Q: The target is a Dcp1-like decapping family protein from Helotiales: MTPRKPRQRQNHPGPSQLHQVQASDYDTETPILGPAPPTRTNEELNLSVLRRYHPSIKKITSLAASATMYMFSLESKTWEKLPIEGTLFVCELLPSPTTGAEDHCIVVLNRKGLNNIIHDFSEMNNVEINGEYLYWTVEKSETVGGTPVAKAYGIYIHDDETGTRVANQSEILKNWKKTQATMLDVQTIESMVENHGSGEPQGPQSQIPTSQVEAQGGRRLSITDLFGAR

The starting binder is a nanobody, numbered sequentially along its chain: EVQLVESGGGLVQPGGSLRLSCAASGFSFSLSILSWVRQAPGKGLEWIGEINLFGGTNYNPSLKSLVTISRDNSKNTLYLQMNSLRAEDTATYYCTAHDVAAAIFGTSMEYWGQGTTVTVSS

Modelled complex:
Amino acid sequence: MTPRKPRQRQNHPGPSQLHQVQASDYDTETPILGPAPPTRTNEELNLSVLRRYHPSIKKITSLAASATMYMFSLESKTWEKLPIEGTLFVCELLPSPTTGAEDHCIVVLNRKGLNNIIHDFSEMNNVEINGEYLYWTVEKSETVGGTPVAKAYGIYIHDDETGTRVANQSEILKNWKKTQATMLDVQTIESMVENHGSGEPQGPQSQIPTSQVEAQGGRRLSITDLFGAR
Amino acid sequence: EVQLVESGGGLVQPGGSLRLSCAASGFSFSLSILSWVRQAPGKGLEWIGEINLFGGTNYNPSLKSLVTISRDNSKNTLYLQMNSLRAEDTATYYCTAHDVAAAIFGTSMEYWGQGTTVTVSS
């Protein structure tokens, strides 16, 4: 609610928000004898929608009312605005059923069309904040020719008086770094168990084998490129 | 405080190999398209090739079999491997960076190093 929200009689939000009473709402009618019991919270409603697209979503950790998506075109060497603009959700996922590793995702529910953005942090690389934009890359699949399809995304999170842009940028980067650290720890433990029947990791040191490169398609990505800042 | 600093130049004999490095700081290296350019004495600039943010390379066709460009984002370093060097490869070699994170507002930033000199001579 960016305009003067206490006194906007004709700008009452849609039907669900018409029943959220404000202190300045006295010039409406007396039939408002008490609010109807809420049927569910905004969070419960948002989660029901989100889980239709990503069933593993456990909870929402932050959101922004509006965000605009961009994708880098290698052909033109420019950023192209995607026809994807909508509510940003930063979500915690249920832990992996096989490893117990936690993950997060970014979701932009598009209000301009049917295509949303849904990316798990474990699949995101090169997460960076630069000015008003947050960037990441994804390299999820190999084609039959062994050439991976990689994409670079930028998100513009619309700010407000509460600092919504910085809060969401910080939440994304912080949790992405945790996801990367967890992935390295899990990979290290699995490698040690498979290679050594008696060799348990000693103490609190978490190590990754120096040559454990899993990038396919011959791009020679470093461990840092694959898992982000470490 | 953007910096691109080339190193690894010097005197090398014909037929030799050389690896140049370009250490970068002060910009989004991992979100940059990086290039090598050279200038022989008394001549104009010659583009050698580029490497995009995903590791894909594109080379000057006349140099394609002689050079390899690579990058290491963990060290913010760009590399140029040159093989079978000849006297005509004597030049000052520059690295350049096109920072695509800065370009999202329609203005790209292109940065240049100071250059490192390679002399191929017996």

Where do they meet?

A: Structures and binding effects here are all computed, and no binder has been made or measured. The site spans target strands carrying F72, K77, W79, E128, N130, Y133, Y135 to T137 and A150 to A152, with loop residues including L74, N126 and E132.

Q: Does F54H disrupt the binder's association with the target?

A: Yes, association is predicted to suffer. In CDR2, F54 rests against target L74, T137, A150, K151 and A152. With histidine, the binder cannot be placed reliably. A smaller, more polar ring probably suits this largely nonpolar patch less well.

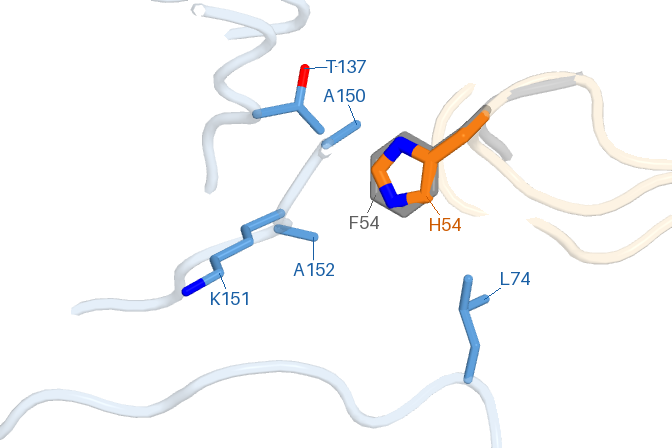
F54H laid onto the earlier pose, with the old side chain gray, the new one orange, and target L74, T137 and A150 to A152 blue. These views use one predicted model apiece and draw its polar contacts as dashes; a bond that most other predictions lack is treated as absent in the text.

Q: Is F105R likely to be harmful to binding?

A: No, it is predicted to be beneficial. This CDR3 residue trades packing against target Y133 for a hydrogen bond to target N130, and the binder repositions. A long hydrogen-bond donor may suit this polar edge. The variant becomes the parent, the design that the next mutation builds on.

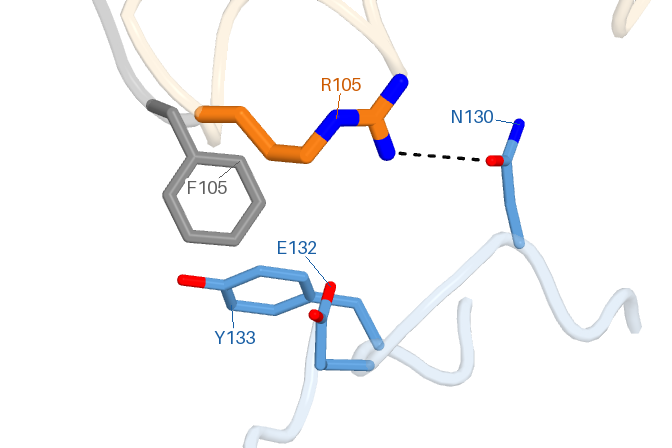
F105R beside target N130, E132 and Y133.

Q: Would S28E strengthen how the binder grips the target?

A: No, it weakens the predicted grip. In CDR1, S28 hydrogen-bonds to target E128 and N130, whereas the variant has no dependable placement. Glutamate may be too long here, and it brings negative charge toward E128.

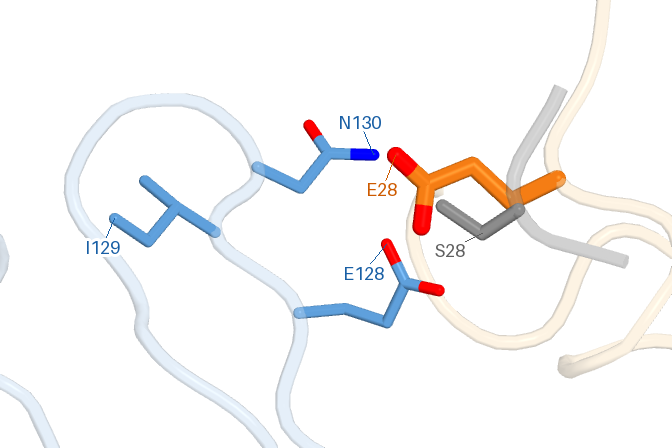
S28E beside target E128, I129 and N130.

Q: Quick sanity check on S28Y: gain, loss, or wash?

A: A large predicted loss. Tyrosine keeps a hydroxyl, but its ring probably carries that group too far out to replace serine's bonds to target E128 and N130. How this variant sits is uncertain.

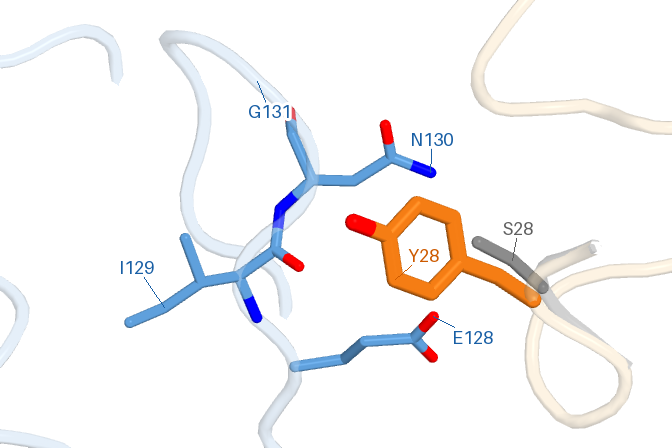
S28Y laid onto the earlier pose, near target E128 to G131.

Q: What happens to binding if we go with F54E?

A: Predicted binding gets much weaker, and no convincing arrangement emerges. Where phenylalanine covers target L74 and A152, burying a carboxylate would likely cost favorable contact with water and return little packing.

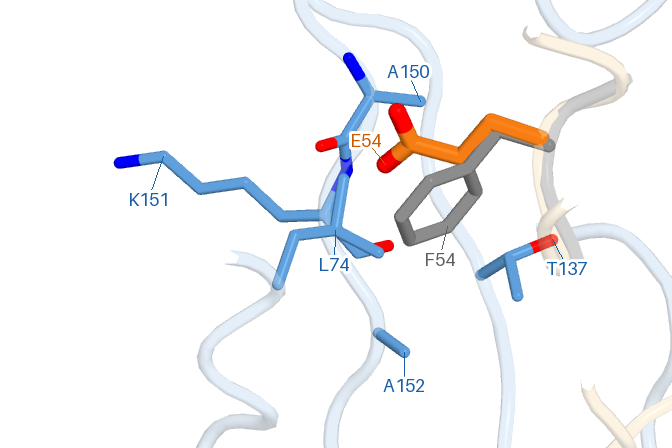
F54E laid onto the earlier pose, near target L74, T137 and A150 to A152.

Q: Does L31W disrupt the binder's association with the target?

A: No, modelled association is strongly promoted. In CDR1, leucine contacts target E128 and Y135. Tryptophan keeps those, adds target W79, N126, W136, T137 and A152, and hydrogen-bonds to the N126 backbone. Its broad indole appears to fill space that leucine leaves open.

As the binder resettles, its V100 gains packing against target W79, and its A101 backbone bond moves from target Y135 to N130. Binder S30 and I104 lose touch with target N126 and Y70, respectively. The parent is now L31W/F105R.

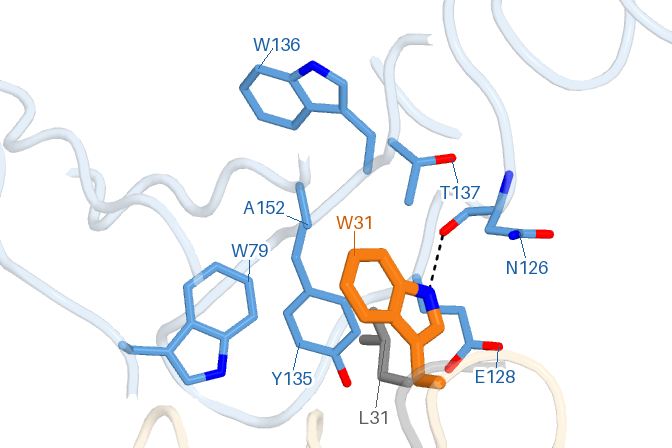
L31W among target W79, N126, E128, Y135 to T137 and A152.

Q: Is W31F likely to be harmful to binding?

A: Yes, it is expected to be very harmful. Phenylalanine keeps most of the packing but loses target A152 and the bond to the target N126 backbone. Binder S30 and N73 pick up N126, while binder I33 and V100 lose packing against target F72 and W79, respectively. Aromatic character alone seems insufficient: the indole's reach and its NH may both matter.

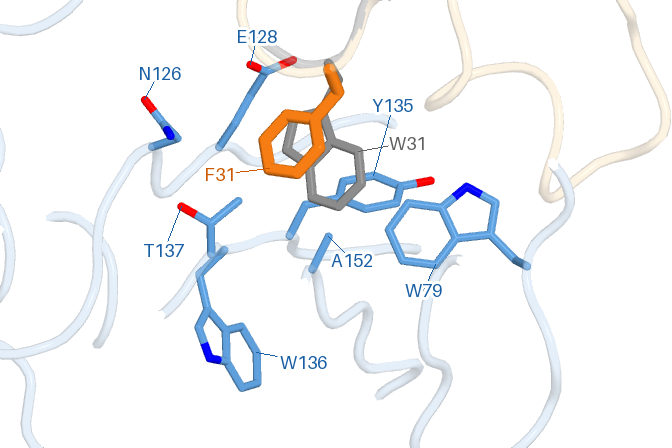
W31F near target W79, N126, Y135 and A152, with the old binder laid onto the new pose.

Q: Would V100I strengthen the binder's grip?

A: No, the computed grip weakens. In CDR3, valine lies against target F72 and W79. Isoleucine retains F72 and the backbone hydrogen bond to W79 but loses the W79 packing, and binder A101 loses its bond to target N130. Even a little extra bulk seems to spoil the fit.

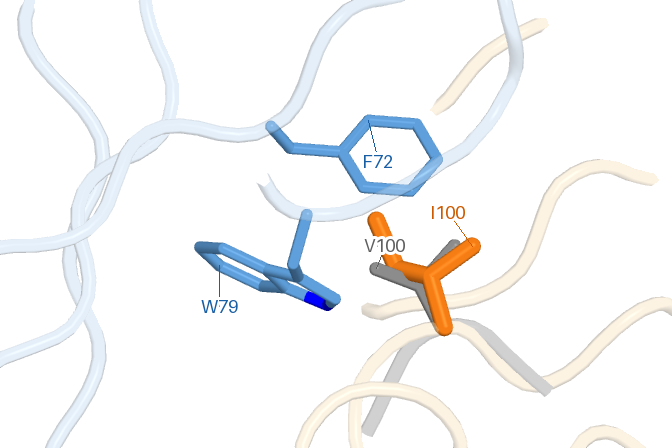
V100I near target F72 and W79, with the old binder laid onto the new pose.

Q: Quick check on I33F: gain, loss, or wash?

A: A large loss is predicted. This CDR1 position keeps target F72 and K77 and adds L74, but the binder moves, separating its A101 from target N130 and its I104 from target Y135. The ring may gain local contact at the expense of CDR3's seating.

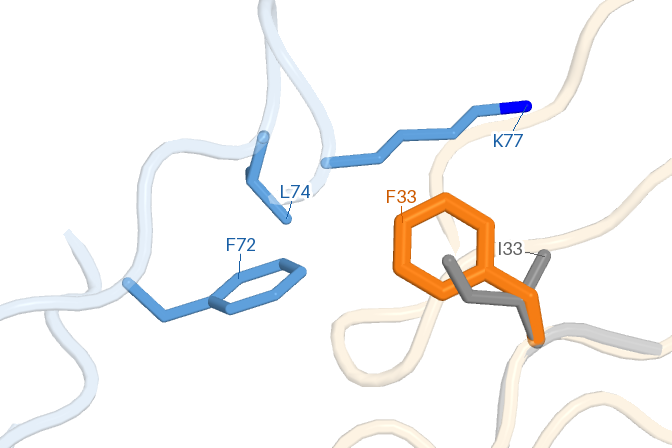
I33F near target F72, L74 and K77, with the old binder laid onto the new pose.

Q: What happens to binding with L53E?

A: It is predicted to get much weaker. In CDR2, L53 only grazes target L74, T137 and A152, yet glutamate leaves the binder's position unresolved. Such light contacts do not explain the size of the loss, though a charge beside this nonpolar patch might.

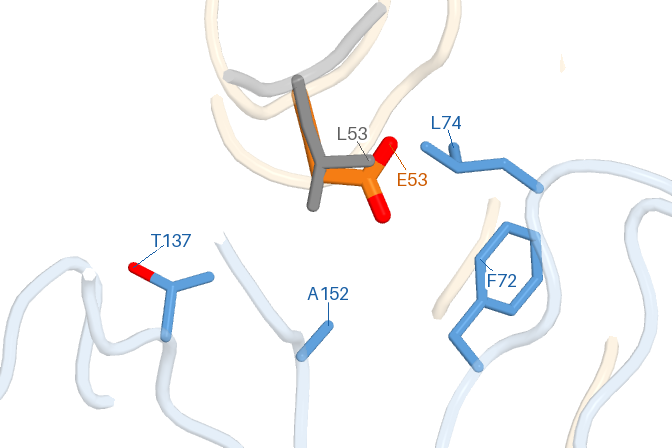
L53E near target F72, L74, T137 and A152.

Q: Does S28R disrupt association with the target?

A: Yes, modelled association is disrupted. The parent's serine hydrogen-bonds to target E128, while arginine merely leans against E128 and N130, forming no salt bridge. Binder S30 and W31 gain bonds to target N126, but binder V100 loses packing against target W79. Since glutamate and tyrosine also fare worse, small size probably matters more than charge.

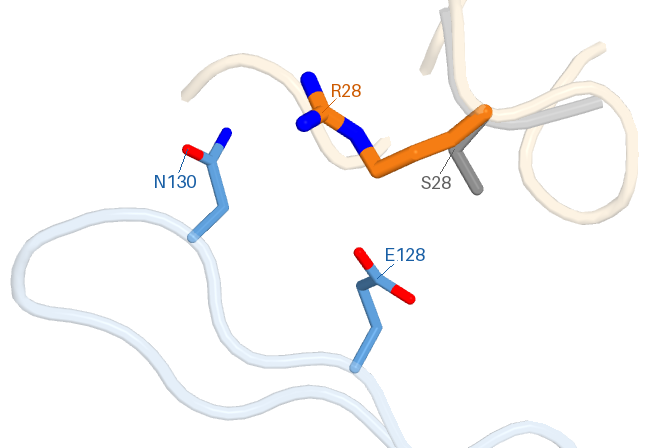
S28R beside target E128 and N130.

Q: Is V100F likely to harm binding?

A: Yes, the predicted harm is large. The backbone bond to target W79 survives, but packing moves from target F72 and W79 to F72 and K77. The binder reorients, its A101 bonding to target Y135 instead of N130 and its I104 reaching target Y70. The ring seems too big for valine's place.

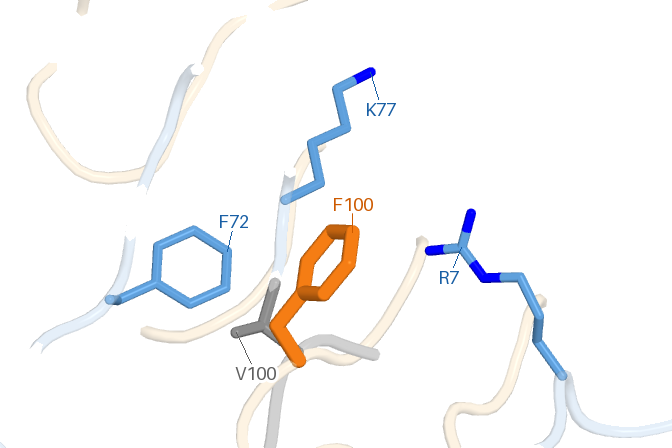
V100F near target R7, F72 and K77, with the old binder laid onto the new pose.

Q: Would V100W strengthen the grip?

A: No, it greatly weakens the modelled grip. Tryptophan likewise trades packing against target W79 for K77, with the same changes at binder A101 and I104. Binder R105 gains a bond to the target N130 backbone, but binder I33 leaves target F72. Again, bulk appears to displace the binder.

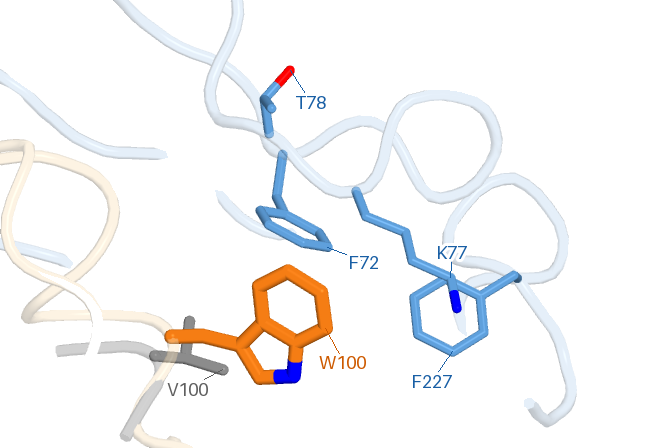
V100W near target F72, K77, T78 and F227, with the old binder laid onto the new pose.

Q: F54K: gain, loss, or wash?

A: A large computed loss, with no trustworthy placement. Lysine's flexible, charged chain probably cannot replace a flat ring against target L74, T137 and A150 to A152. Together with histidine and glutamate, it suggests that this patch favors a hydrophobic partner.

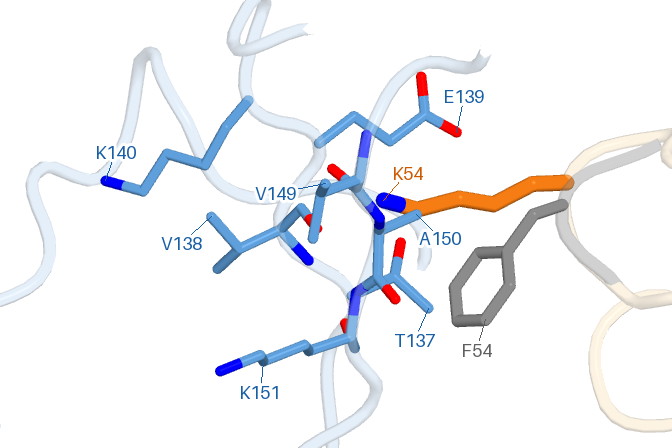
F54K near target T137 to K140 and V149 to K151.

Q: What happens to binding if we go with A103M?

A: Predicted binding gets weaker. In CDR3, alanine just brushes target W79. Methionine reaches target F72, and binder I104 gains target Y70, but binder A101 loses its backbone bond to target N130. The added packing may nudge the loop out of its preferred position.

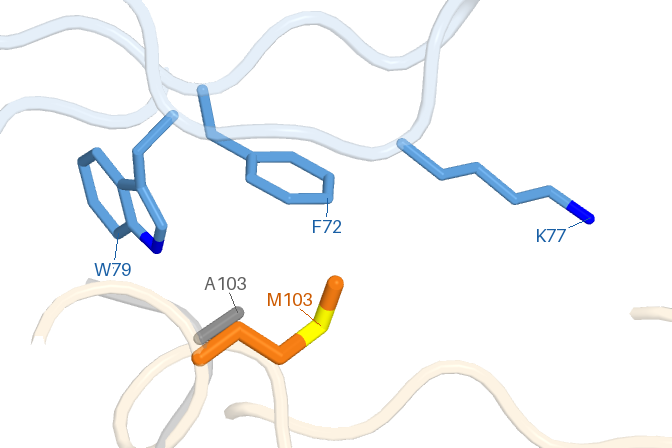
A103M near target F72, K77 and W79.

Q: Which design comes out best overall?

A: L31W/F105R, which has a confidently modelled interface and is predicted to bind far better than the start: EVQLVESGGGLVQPGGSLRLSCAASGFSFSWSILSWVRQAPGKGLEWIGEINLFGGTNYNPSLKSLVTISRDNSKNTLYLQMNSLRAEDTATYYCTAHDVAAAIRGTSMEYWGQGTTVTVSS

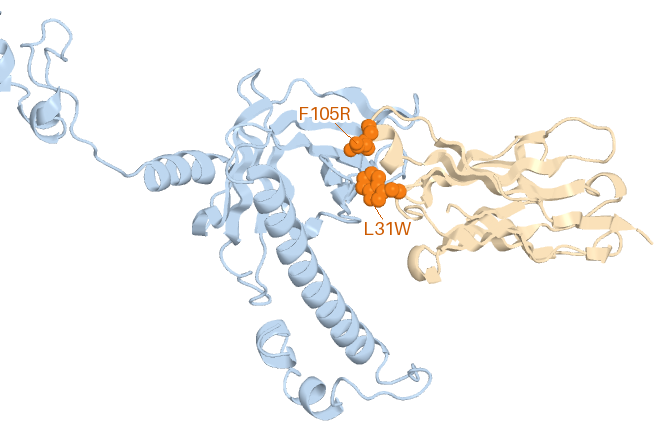
The final complex, with the target pale blue, the binder pale orange, and the L31W/F105R side chains as orange spheres.

Q: What does this target want from a binder?

A: The predictions favor tryptophan at binder position 31, spreading across the strands around target Y135 and bonding to the target N126 backbone, and a hydrophobic ring at 54, against target L74 and A152. At 105 they favor arginine, which in the final complex forms a salt bridge with target E132 and lies against Y133. Binder E50 pairs with target K77, and binder I104 covers target W79, Y133 and Y135, though neither position is varied.

Elsewhere they favor compact binder residues: serine at 28 to bond with target E128, isoleucine at 33 against target F72 and K77, valine at 100 against target F72 and W79, and alanine at 103. They argue against enlarging these, putting a polar or charged residue at 54, or placing an acid at 53. Extra packing also tends to fare poorly when binder A101 loses its backbone bond to target N130.